# Substitutions in a minibinder against holo-[acyl-carrier-protein] synthase

The target was bacterial holo-[acyl-carrier-protein] synthase, the enzyme that attaches a phosphopantetheine arm to acyl carrier protein. The site took in a largely hydrophobic helical face, the loops beside it and a few strand residues.

Target sequence: MILGTGIDLVEHDRFSAILQRHGKRFLEKVFTTRELAEGEAEHRQPHGWAARFAAKEAVFKSFGFPTFMVWHDIELLREGKPFPRVTLHGPYELMVRLHGESRFHLSITHSRTVSAAVAVWEGLPEAPPAPSPIPSPSPAPPPGR

Starting 92-residue minibinder: QFLTLIRLIIAAFEQGNRSEIIRYLRELARLLAEEGDIEAIERAADYAKSLAEENKDNPKISDFAEILYELIQYFVDAKRNGDSDRFRFSAQ

Predicted starting complex, target first:
């Protein structure tokens, strides 16, 4: 069942201007240490960061959750796969746990001037009991440590 | 008002009504974000925790109520840290 959808677009010129003004500090506010390390290892260009920014916004919008964007609690990592996967922390992770099993579908595209992302939050049917617990509650990493 | 929503969320979970769970959770989150009385939010968190205790012989319900407590407590902690401006609904 589709629980929510989100779309976001980021203009590359506007995003690059923000990067020029604020530099690494802007990326650190938006992206986790792991996301930054992956982007560095992949030599990610400004358009690639704009695409990831749009993707985080799309995921946030798919919750329909009022007002509270915590950038680091929506984490996008490729981890050697062809496309990034969504990992949730904090209130987003708790919301998903309260609903039950879910899947996120993330699609990212770009042109020369714009990056766009679409996110779909899908609730999965309850499967027969597989002993695959929701990850143990561990404190979310402190934001911006 | 919070107590009624918390009861509806627990009841929806007991019935396996997942679409109602998310509908009530979104409404609860909206009310928590708009609430200026932190003590009222703390009482809501305490109520969710009391439901976990009341249902300790049913681990599924007790665990669910504990997670709901953690979610409500997240709003308490954010408002105490002066982060309440981040709770505004962003339409854009």
């Amino acid at each position: 069942m589709i629980l929510g959808t989100g779309i976001d677009l980021v203009e590359h010129d506007r995003f690059s201007a923000i990067l020029q003004r604020h530099g690494k500090r802007f990326l650190e506010k938006v992206f986790t240490t792991r996301e930054l390390a992956e982007g560095e290892a992949e030599h990610r260009q400004p358009h690639g960061w704009a695409a990831r920014f749009a993707a985080k916004e799309a995921v946030f919008k798919s919750f329909g959750f009022p007002t509270f964007m915590v950038w680091h609690d929506i984490e996008l990592l490729r981890e050697g796969k062809p496309f990034p996967r969504v990992t949730l922390h904090g209130p987003y992770e708790l919301m998903v746990r309260l609903h039950g099993e879910s899947r996120f579908h993330l699609s990212i595209t770009h042109s020369r001037t714009v990056s766009a992302a679409v996110a779909v939050w899908e609730g999965l049917p309850e499967a027969p009991p597989a002993p695959s617990p929701i990850p143990s509650p561990s404190p979310a990493p402190p934001p911006g440590r | 008002q919070f107590l009624t929503l918390i009861r509806l969320i627990i009841a929806a979970f007991e019935q396996g009504n997942r679409s109602e769970i998310i509908r009530y959770l979104r409404e609860l989150a909206r009310l928590l974000a708009e609430e200026g009385d932190i003590e009222a939010i703390e009482r809501a968190a305490d109520y969710a925790k009391s439901l976990a205790e009341e249902n300790k012989d049913n681990p599924k319900i007790s665990d669910f109520a504990e997670i709901l407590y953690e979610l409500i407590q997240y709003f308490v902690d954010a408002k105490r840290n002066g982060d309440s401006d981040r709770f505004r609904f962003s339409a854009q």

Initially, the binder's second and fourth helices met the target's Pro91-to-His99 stretch, while its tail lay against the target's Pro66-to-Phe68 loop. All structures and binding outcomes here were computed, not measured.

## Phenylalanine in place of Leu71

The predicted affinity conferred by phenylalanine in place of Leu71 far exceeded that of the starting design. In the binder's fourth helix, leucine had touched the target's Pro91 and Leu94. The ring also reached Leu98, probably covering this hydrophobic face more fully, though the binder's tail lost contacts with the target's Thr67. This variant became the running best.

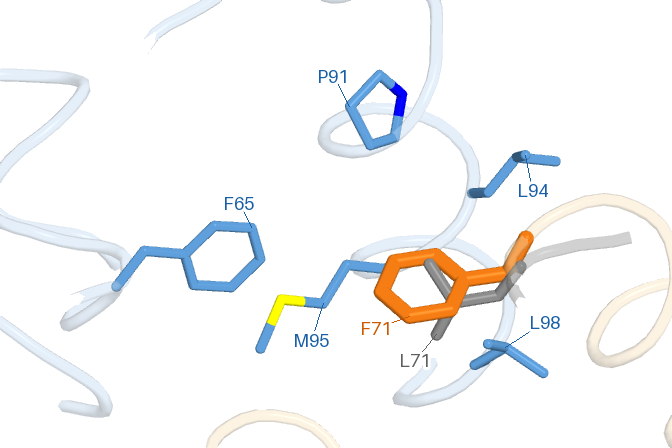
Phenylalanine (orange) in place of Leu71 (gray), with the target's Pro91, Leu94 and Leu98 in blue. Only one of the repeated predictions is pictured each time, with dashes for its possible hydrogen bonds; the text counts only contacts that most of the models share.

## Glutamine in place of Arg18

Against the running best, glutamine in place of Arg18 likely lost heavily on binding. From the second helix, arginine had hydrogen-bonded to the target's His99 side chain and the backbone of His99, Glu101 and Leu124. The variant could not be placed reliably; shorter, neutral glutamine presumably could not sustain that network.

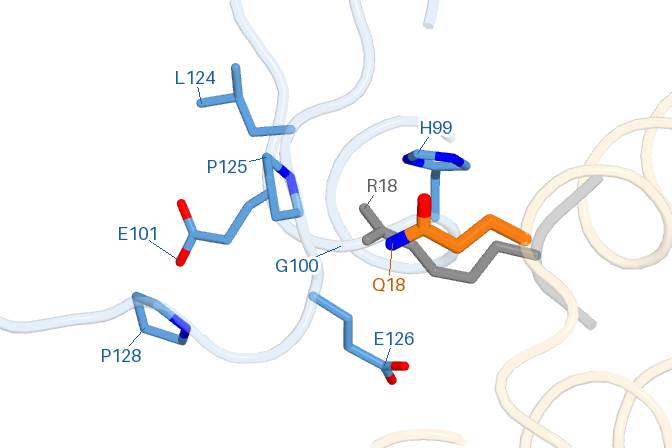
Glutamine in place of Arg18, near the target's His99, Glu101 and Leu124.

## Leucine in place of Ile22, phenylalanine in place of Tyr74

With leucine in place of Ile22 and phenylalanine in place of Tyr74, predicted affinity went down sharply. Leucine kept the target's His99 and Trp121 and added Leu3. Phenylalanine, lacking a hydroxyl, lost tyrosine's hydrogen bond to the target's Asp73, and the binder's Phe75 left the target's Phe68. Either substitution could have been responsible.

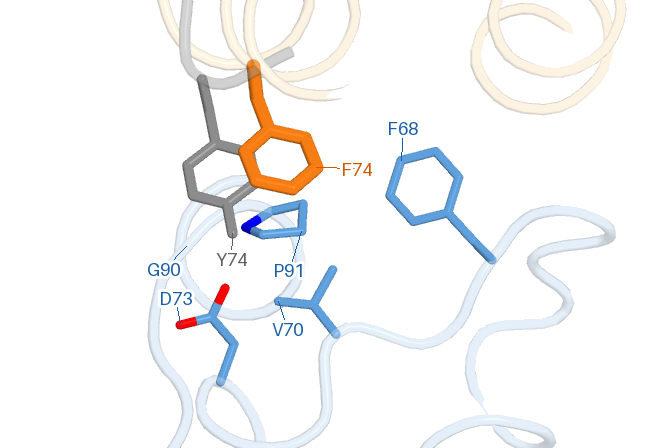
Phenylalanine in place of Tyr74, near the target's Phe68, Asp73 and Pro91.

## Glutamate in place of Phe75

The computed affinity conferred by glutamate in place of Phe75 trailed far behind that of the running best. This fourth-helix ring had rested against the target's Phe68. No dependable binding arrangement emerged, plausibly because a charged group made a poor partner for that aromatic surface.

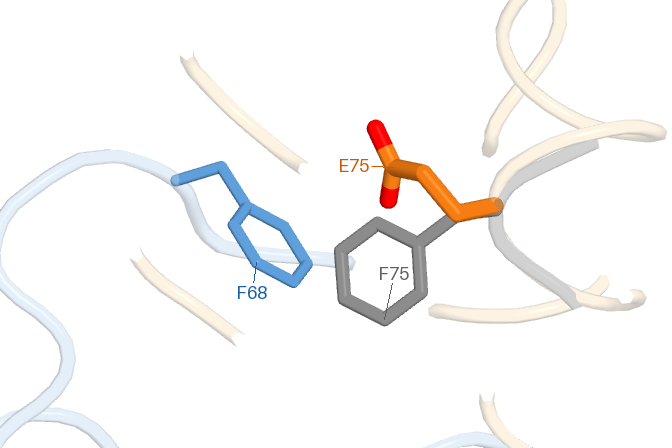
Glutamate in place of Phe75, overlaid on the earlier pose beside the target's Phe68.

## Threonine in place of Ile67

Against the running best, threonine in place of Ile67 likely won on binding. Isoleucine had touched the target's Arg97 and Leu98. Threonine kept Leu98, while the binder's Glu70, a helical turn away, gained a salt bridge with Arg97. The smaller side chain may have made room for that pairing. The substitution was carried forward.

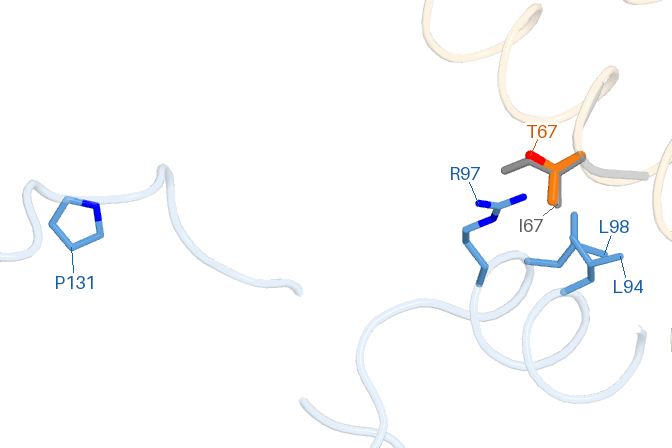
Threonine in place of Ile67, near the target's Arg97 and Leu98.

## Alanine in place of Ser90

With alanine in place of Ser90, modelled affinity held roughly steady. Neither residue in the binder's tail made lasting contact with the target, so the hydroxyl seemed dispensable. The running best stayed unchanged, as it did after every tie.

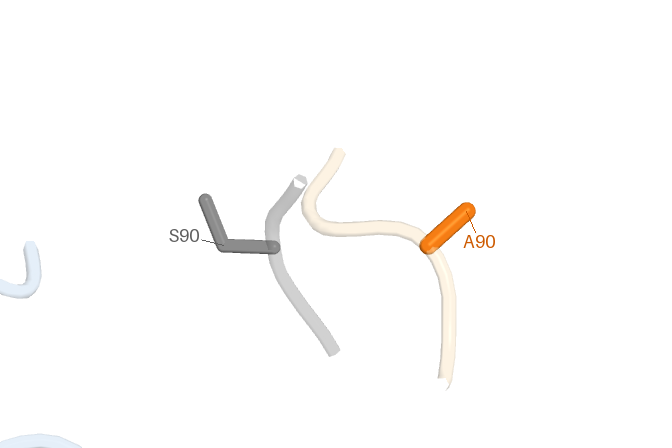
Alanine in place of Ser90, with the old binder overlaid on the new pose and no target residue nearby.

## Phenylalanine in place of Ala33, tyrosine in place of Phe64

The predicted affinity conferred by phenylalanine in place of Ala33 and tyrosine in place of Phe64 exceeded that of the running best. On the second helix, alanine had only grazed the target's Thr67, whereas the ring lay against both it and Phe68. On the fourth, tyrosine kept the packing against the target's Leu98 and added a hydrogen bond to its backbone. Either gain could have helped, and both substitutions were carried forward.

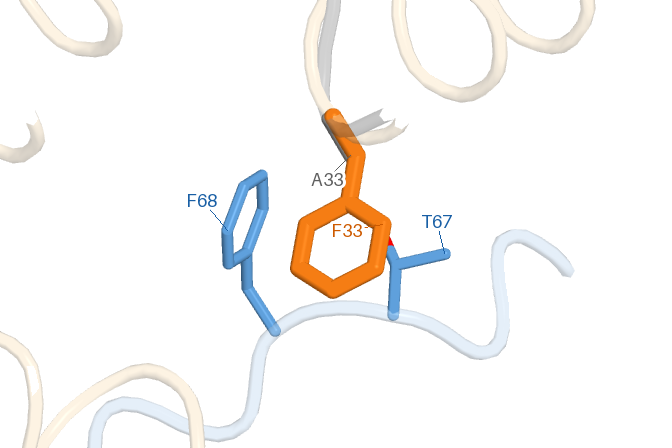
Phenylalanine in place of Ala33 beside the target's Thr67 and Phe68, with the old binder overlaid on the new pose.

## Lysine in place of Phe71

Against the running best, lysine in place of Phe71 likely lost on binding by a wide margin. The ring had nestled among the target's Pro91, Leu94, Met95 and Leu98. The variant's placement was uncertain, but burying a charge where leucine and phenylalanine had fitted would probably be costly.

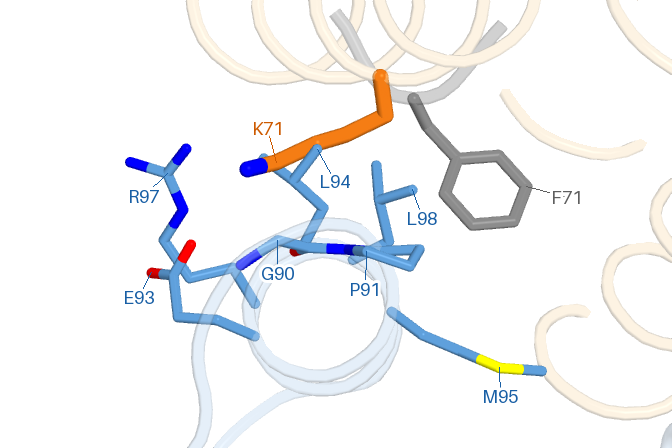
Lysine in place of Phe71, overlaid on the earlier pose near the target's Pro91, Leu94, Met95 and Leu98.

## Arginine in place of Asp85

With arginine in place of Asp85, predicted affinity barely moved. The charge reversal in the binder's fifth helix removed a salt bridge with the target's Lys29, and arginine found no steady partner. That bridge apparently contributed little.

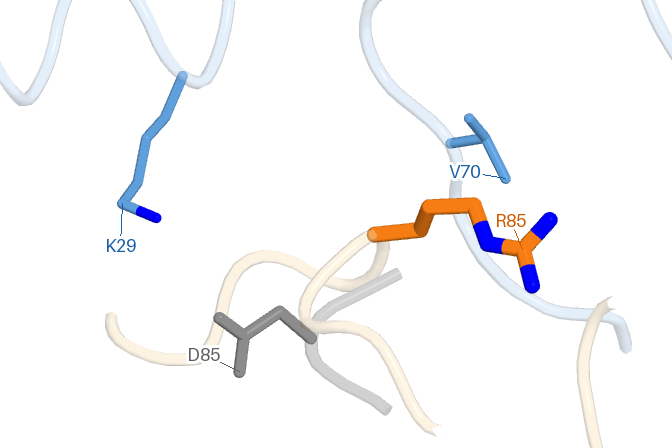
Arginine in place of Asp85, near the target's Lys29 and Val70.

## Aspartate in place of Ala29

The modelled affinity conferred by aspartate in place of Ala29 trailed that of the running best. This second-helix alanine had touched the target's Phe65. Aspartate also reached Met95 and hydrogen-bonded to the target's Thr67, but the binder's Arg26 and Phe71 lost contact with Gly64 and Pro91, respectively. Stripping water from a charge in hydrophobic surroundings may have cost more than the new bonds repaid.

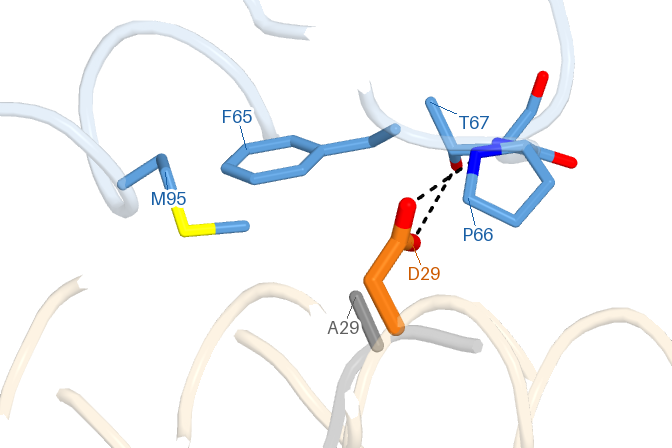
Aspartate in place of Ala29, near the target's Phe65, Thr67 and Met95.

## Glutamate in place of Leu8

Against the running best, glutamate in place of Leu8 likely tied on binding. This first-helix position had no persistent target contact before or after, which may explain why a charge was tolerated.

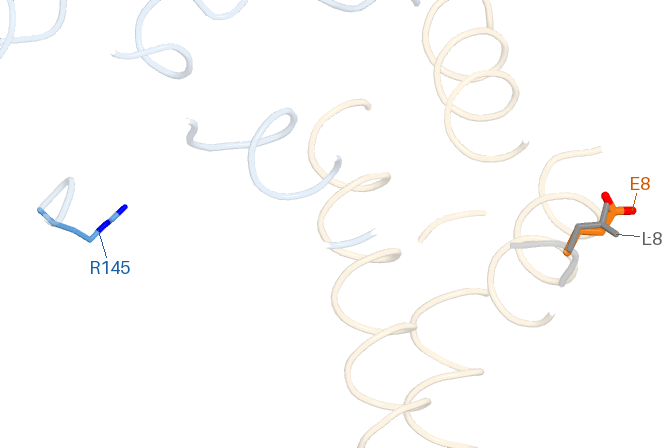
Glutamate in place of Leu8, with the target's Arg145.

## Serine in place of Arg30, tyrosine in place of Phe75

With serine in place of Arg30 and tyrosine in place of Phe75, computed affinity held about steady. Serine touched the target's Pro66, where arginine had lacked a stable partner. Tyrosine kept its ring against the target's Phe68 and hydrogen-bonded to that loop's Thr67 and the Pro66 backbone. The added contacts brought no evident net benefit.

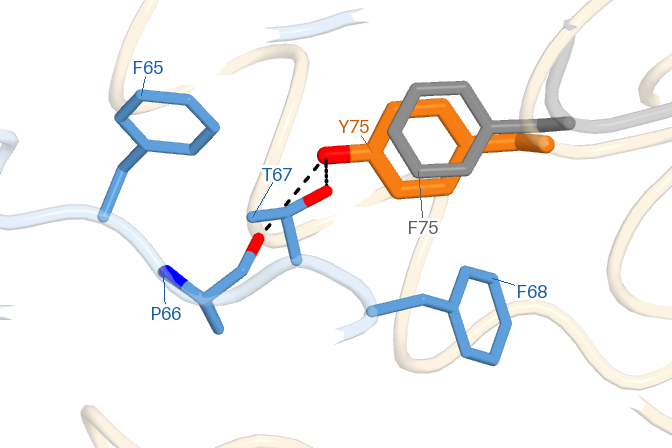
Tyrosine in place of Phe75, near the target's Pro66, Thr67 and Phe68.

## Histidine in place of Tyr74, isoleucine in place of Ser84

The predicted affinity conferred by histidine in place of Tyr74 and isoleucine in place of Ser84 fell below that of the running best. Histidine kept the target's Pro91 and added Gly90, while isoleucine made a new contact with Phe68. However, the binder shifted and its Thr67 left the target's Arg97. The shift may have mattered, but neither substitution could be singled out.

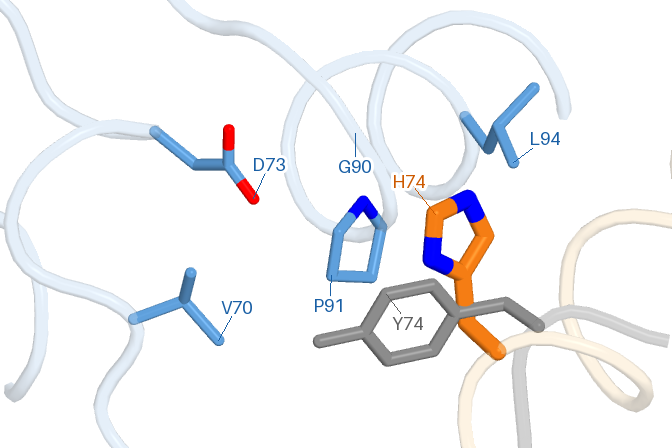
Histidine in place of Tyr74, near the target's Gly90 and Pro91.

## Arginine in place of Gln92

Against the running best, arginine in place of Gln92 likely tied on binding. The binder's last residue had merely brushed the target's Asp8 and Lys61, and arginine made no steady contact, so little seemed at stake.

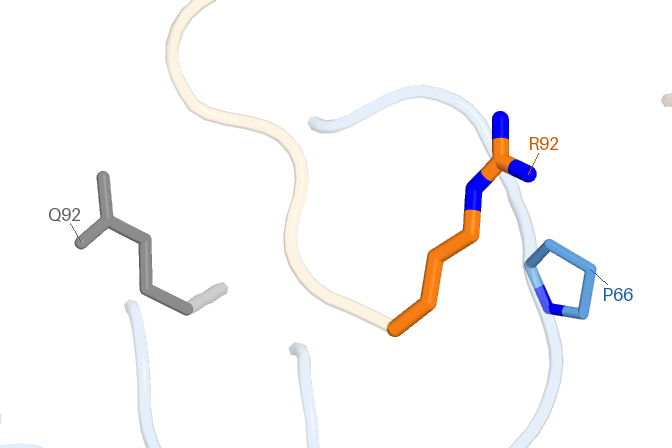
Arginine in place of Gln92 near the target's Pro66, with the old binder overlaid on the new pose.

## Tyrosine in place of Phe75, glutamine in place of Phe87

With tyrosine in place of Phe75 and glutamine in place of Phe87, predicted affinity stayed about level. Both positions remained against the target's Phe68, and tyrosine again hydrogen-bonded to the target's Thr67. Position 87, in the fifth helix, apparently did not need a ring, at least in this pairing.

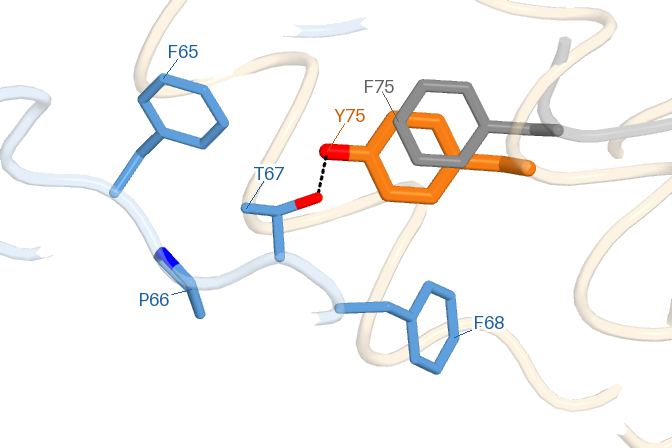
Tyrosine in place of Phe75, beside the target's Thr67 and Phe68.

## Serine in place of Leu5

The computed affinity conferred by serine in place of Leu5 roughly equaled that of the running best. Neither first-helix residue engaged the target. The binder's Phe71 lost contact with the target's Pro91, without evident cost.

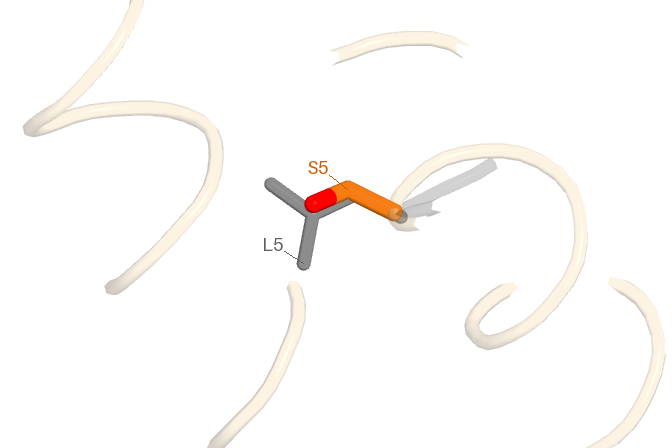
Serine in place of Leu5, with no target residue nearby.

## Valine in place of Ile9

Against the running best, valine in place of Ile9 likely tied on binding. The substitution trimmed one carbon from a first-helix side chain that had no regular contact with the target and gained none.

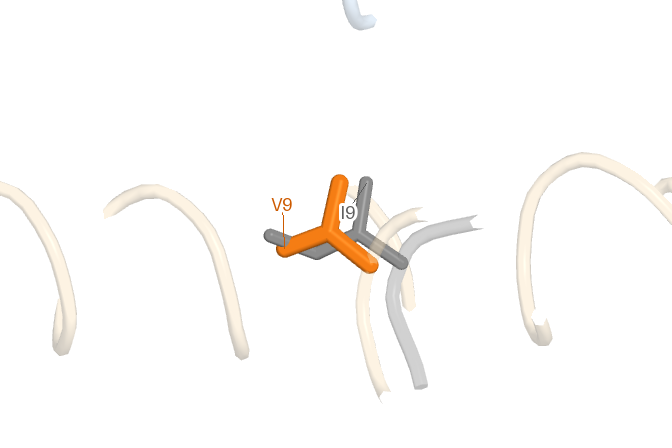
Valine in place of Ile9, with no target residue close enough to draw.

## Histidine in place of Arg86

With histidine in place of Arg86, modelled affinity held essentially steady. From the fifth helix, both residues only skimmed the target's Met69 and Val70, and histidine also grazed Trp71, probably too lightly to matter.

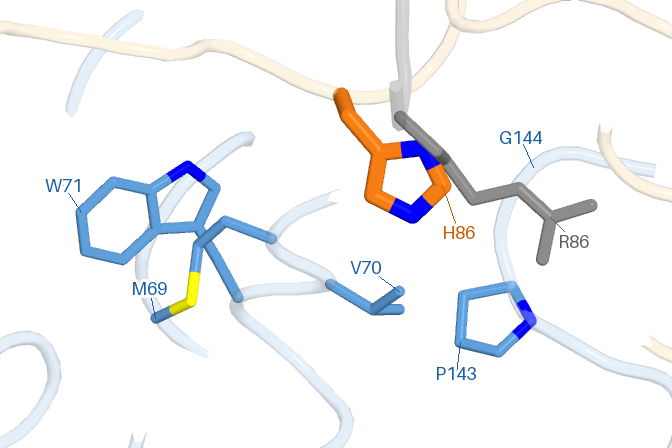
Histidine in place of Arg86, near the target's Met69, Val70 and Trp71.

## The final design and what this target wants

The overall best carried phenylalanine in place of both Ala33 and Leu71, tyrosine in place of Phe64, and threonine in place of Ile67. Its interface was confidently modelled, and its predicted binding far surpassed the starting design's.

Final sequence: QFLTLIRLIIAAFEQGNRSEIIRYLRELARLLFEEGDIEAIERAADYAKSLAEENKDNPKISDYAETLYEFIQYFVDAKRNGDSDRFRFSAQ

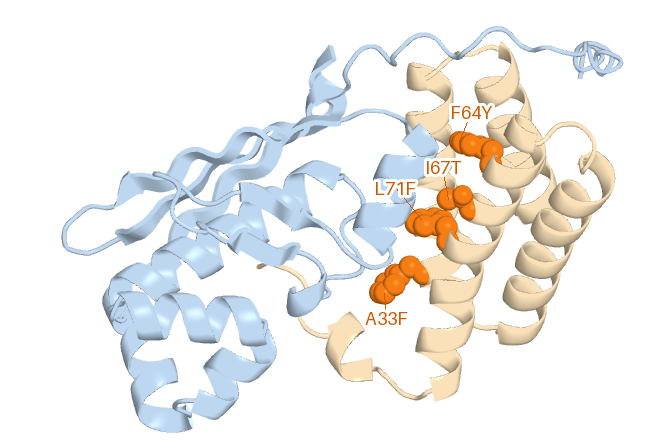
The final complex, with the target pale blue, the binder pale orange and the substituted side chains as orange spheres.

The predictions favored an interface carried by the binder's second and fourth helices. They called for arginine at 18 to hydrogen-bond with the target's backbone, phenylalanine at 71 to cover its hydrophobic helix, and an aromatic ring at 75 against its Phe68. Threonine suited 67, alongside a salt bridge from Glu70 to the target's Arg97. Phe33 and Tyr64 were favored as a pair. The binder's Arg26 also bonded to the target's backbone, but was never varied.

The predictions argued against putting charges on hydrophobic surfaces, as at binder positions 29, 71 and 75, even when hydrogen bonds came with them. Tyr74 looked safest left alone, though it was only changed alongside other residues. Substitutions in the first helix and from position 85 onward made little predicted difference.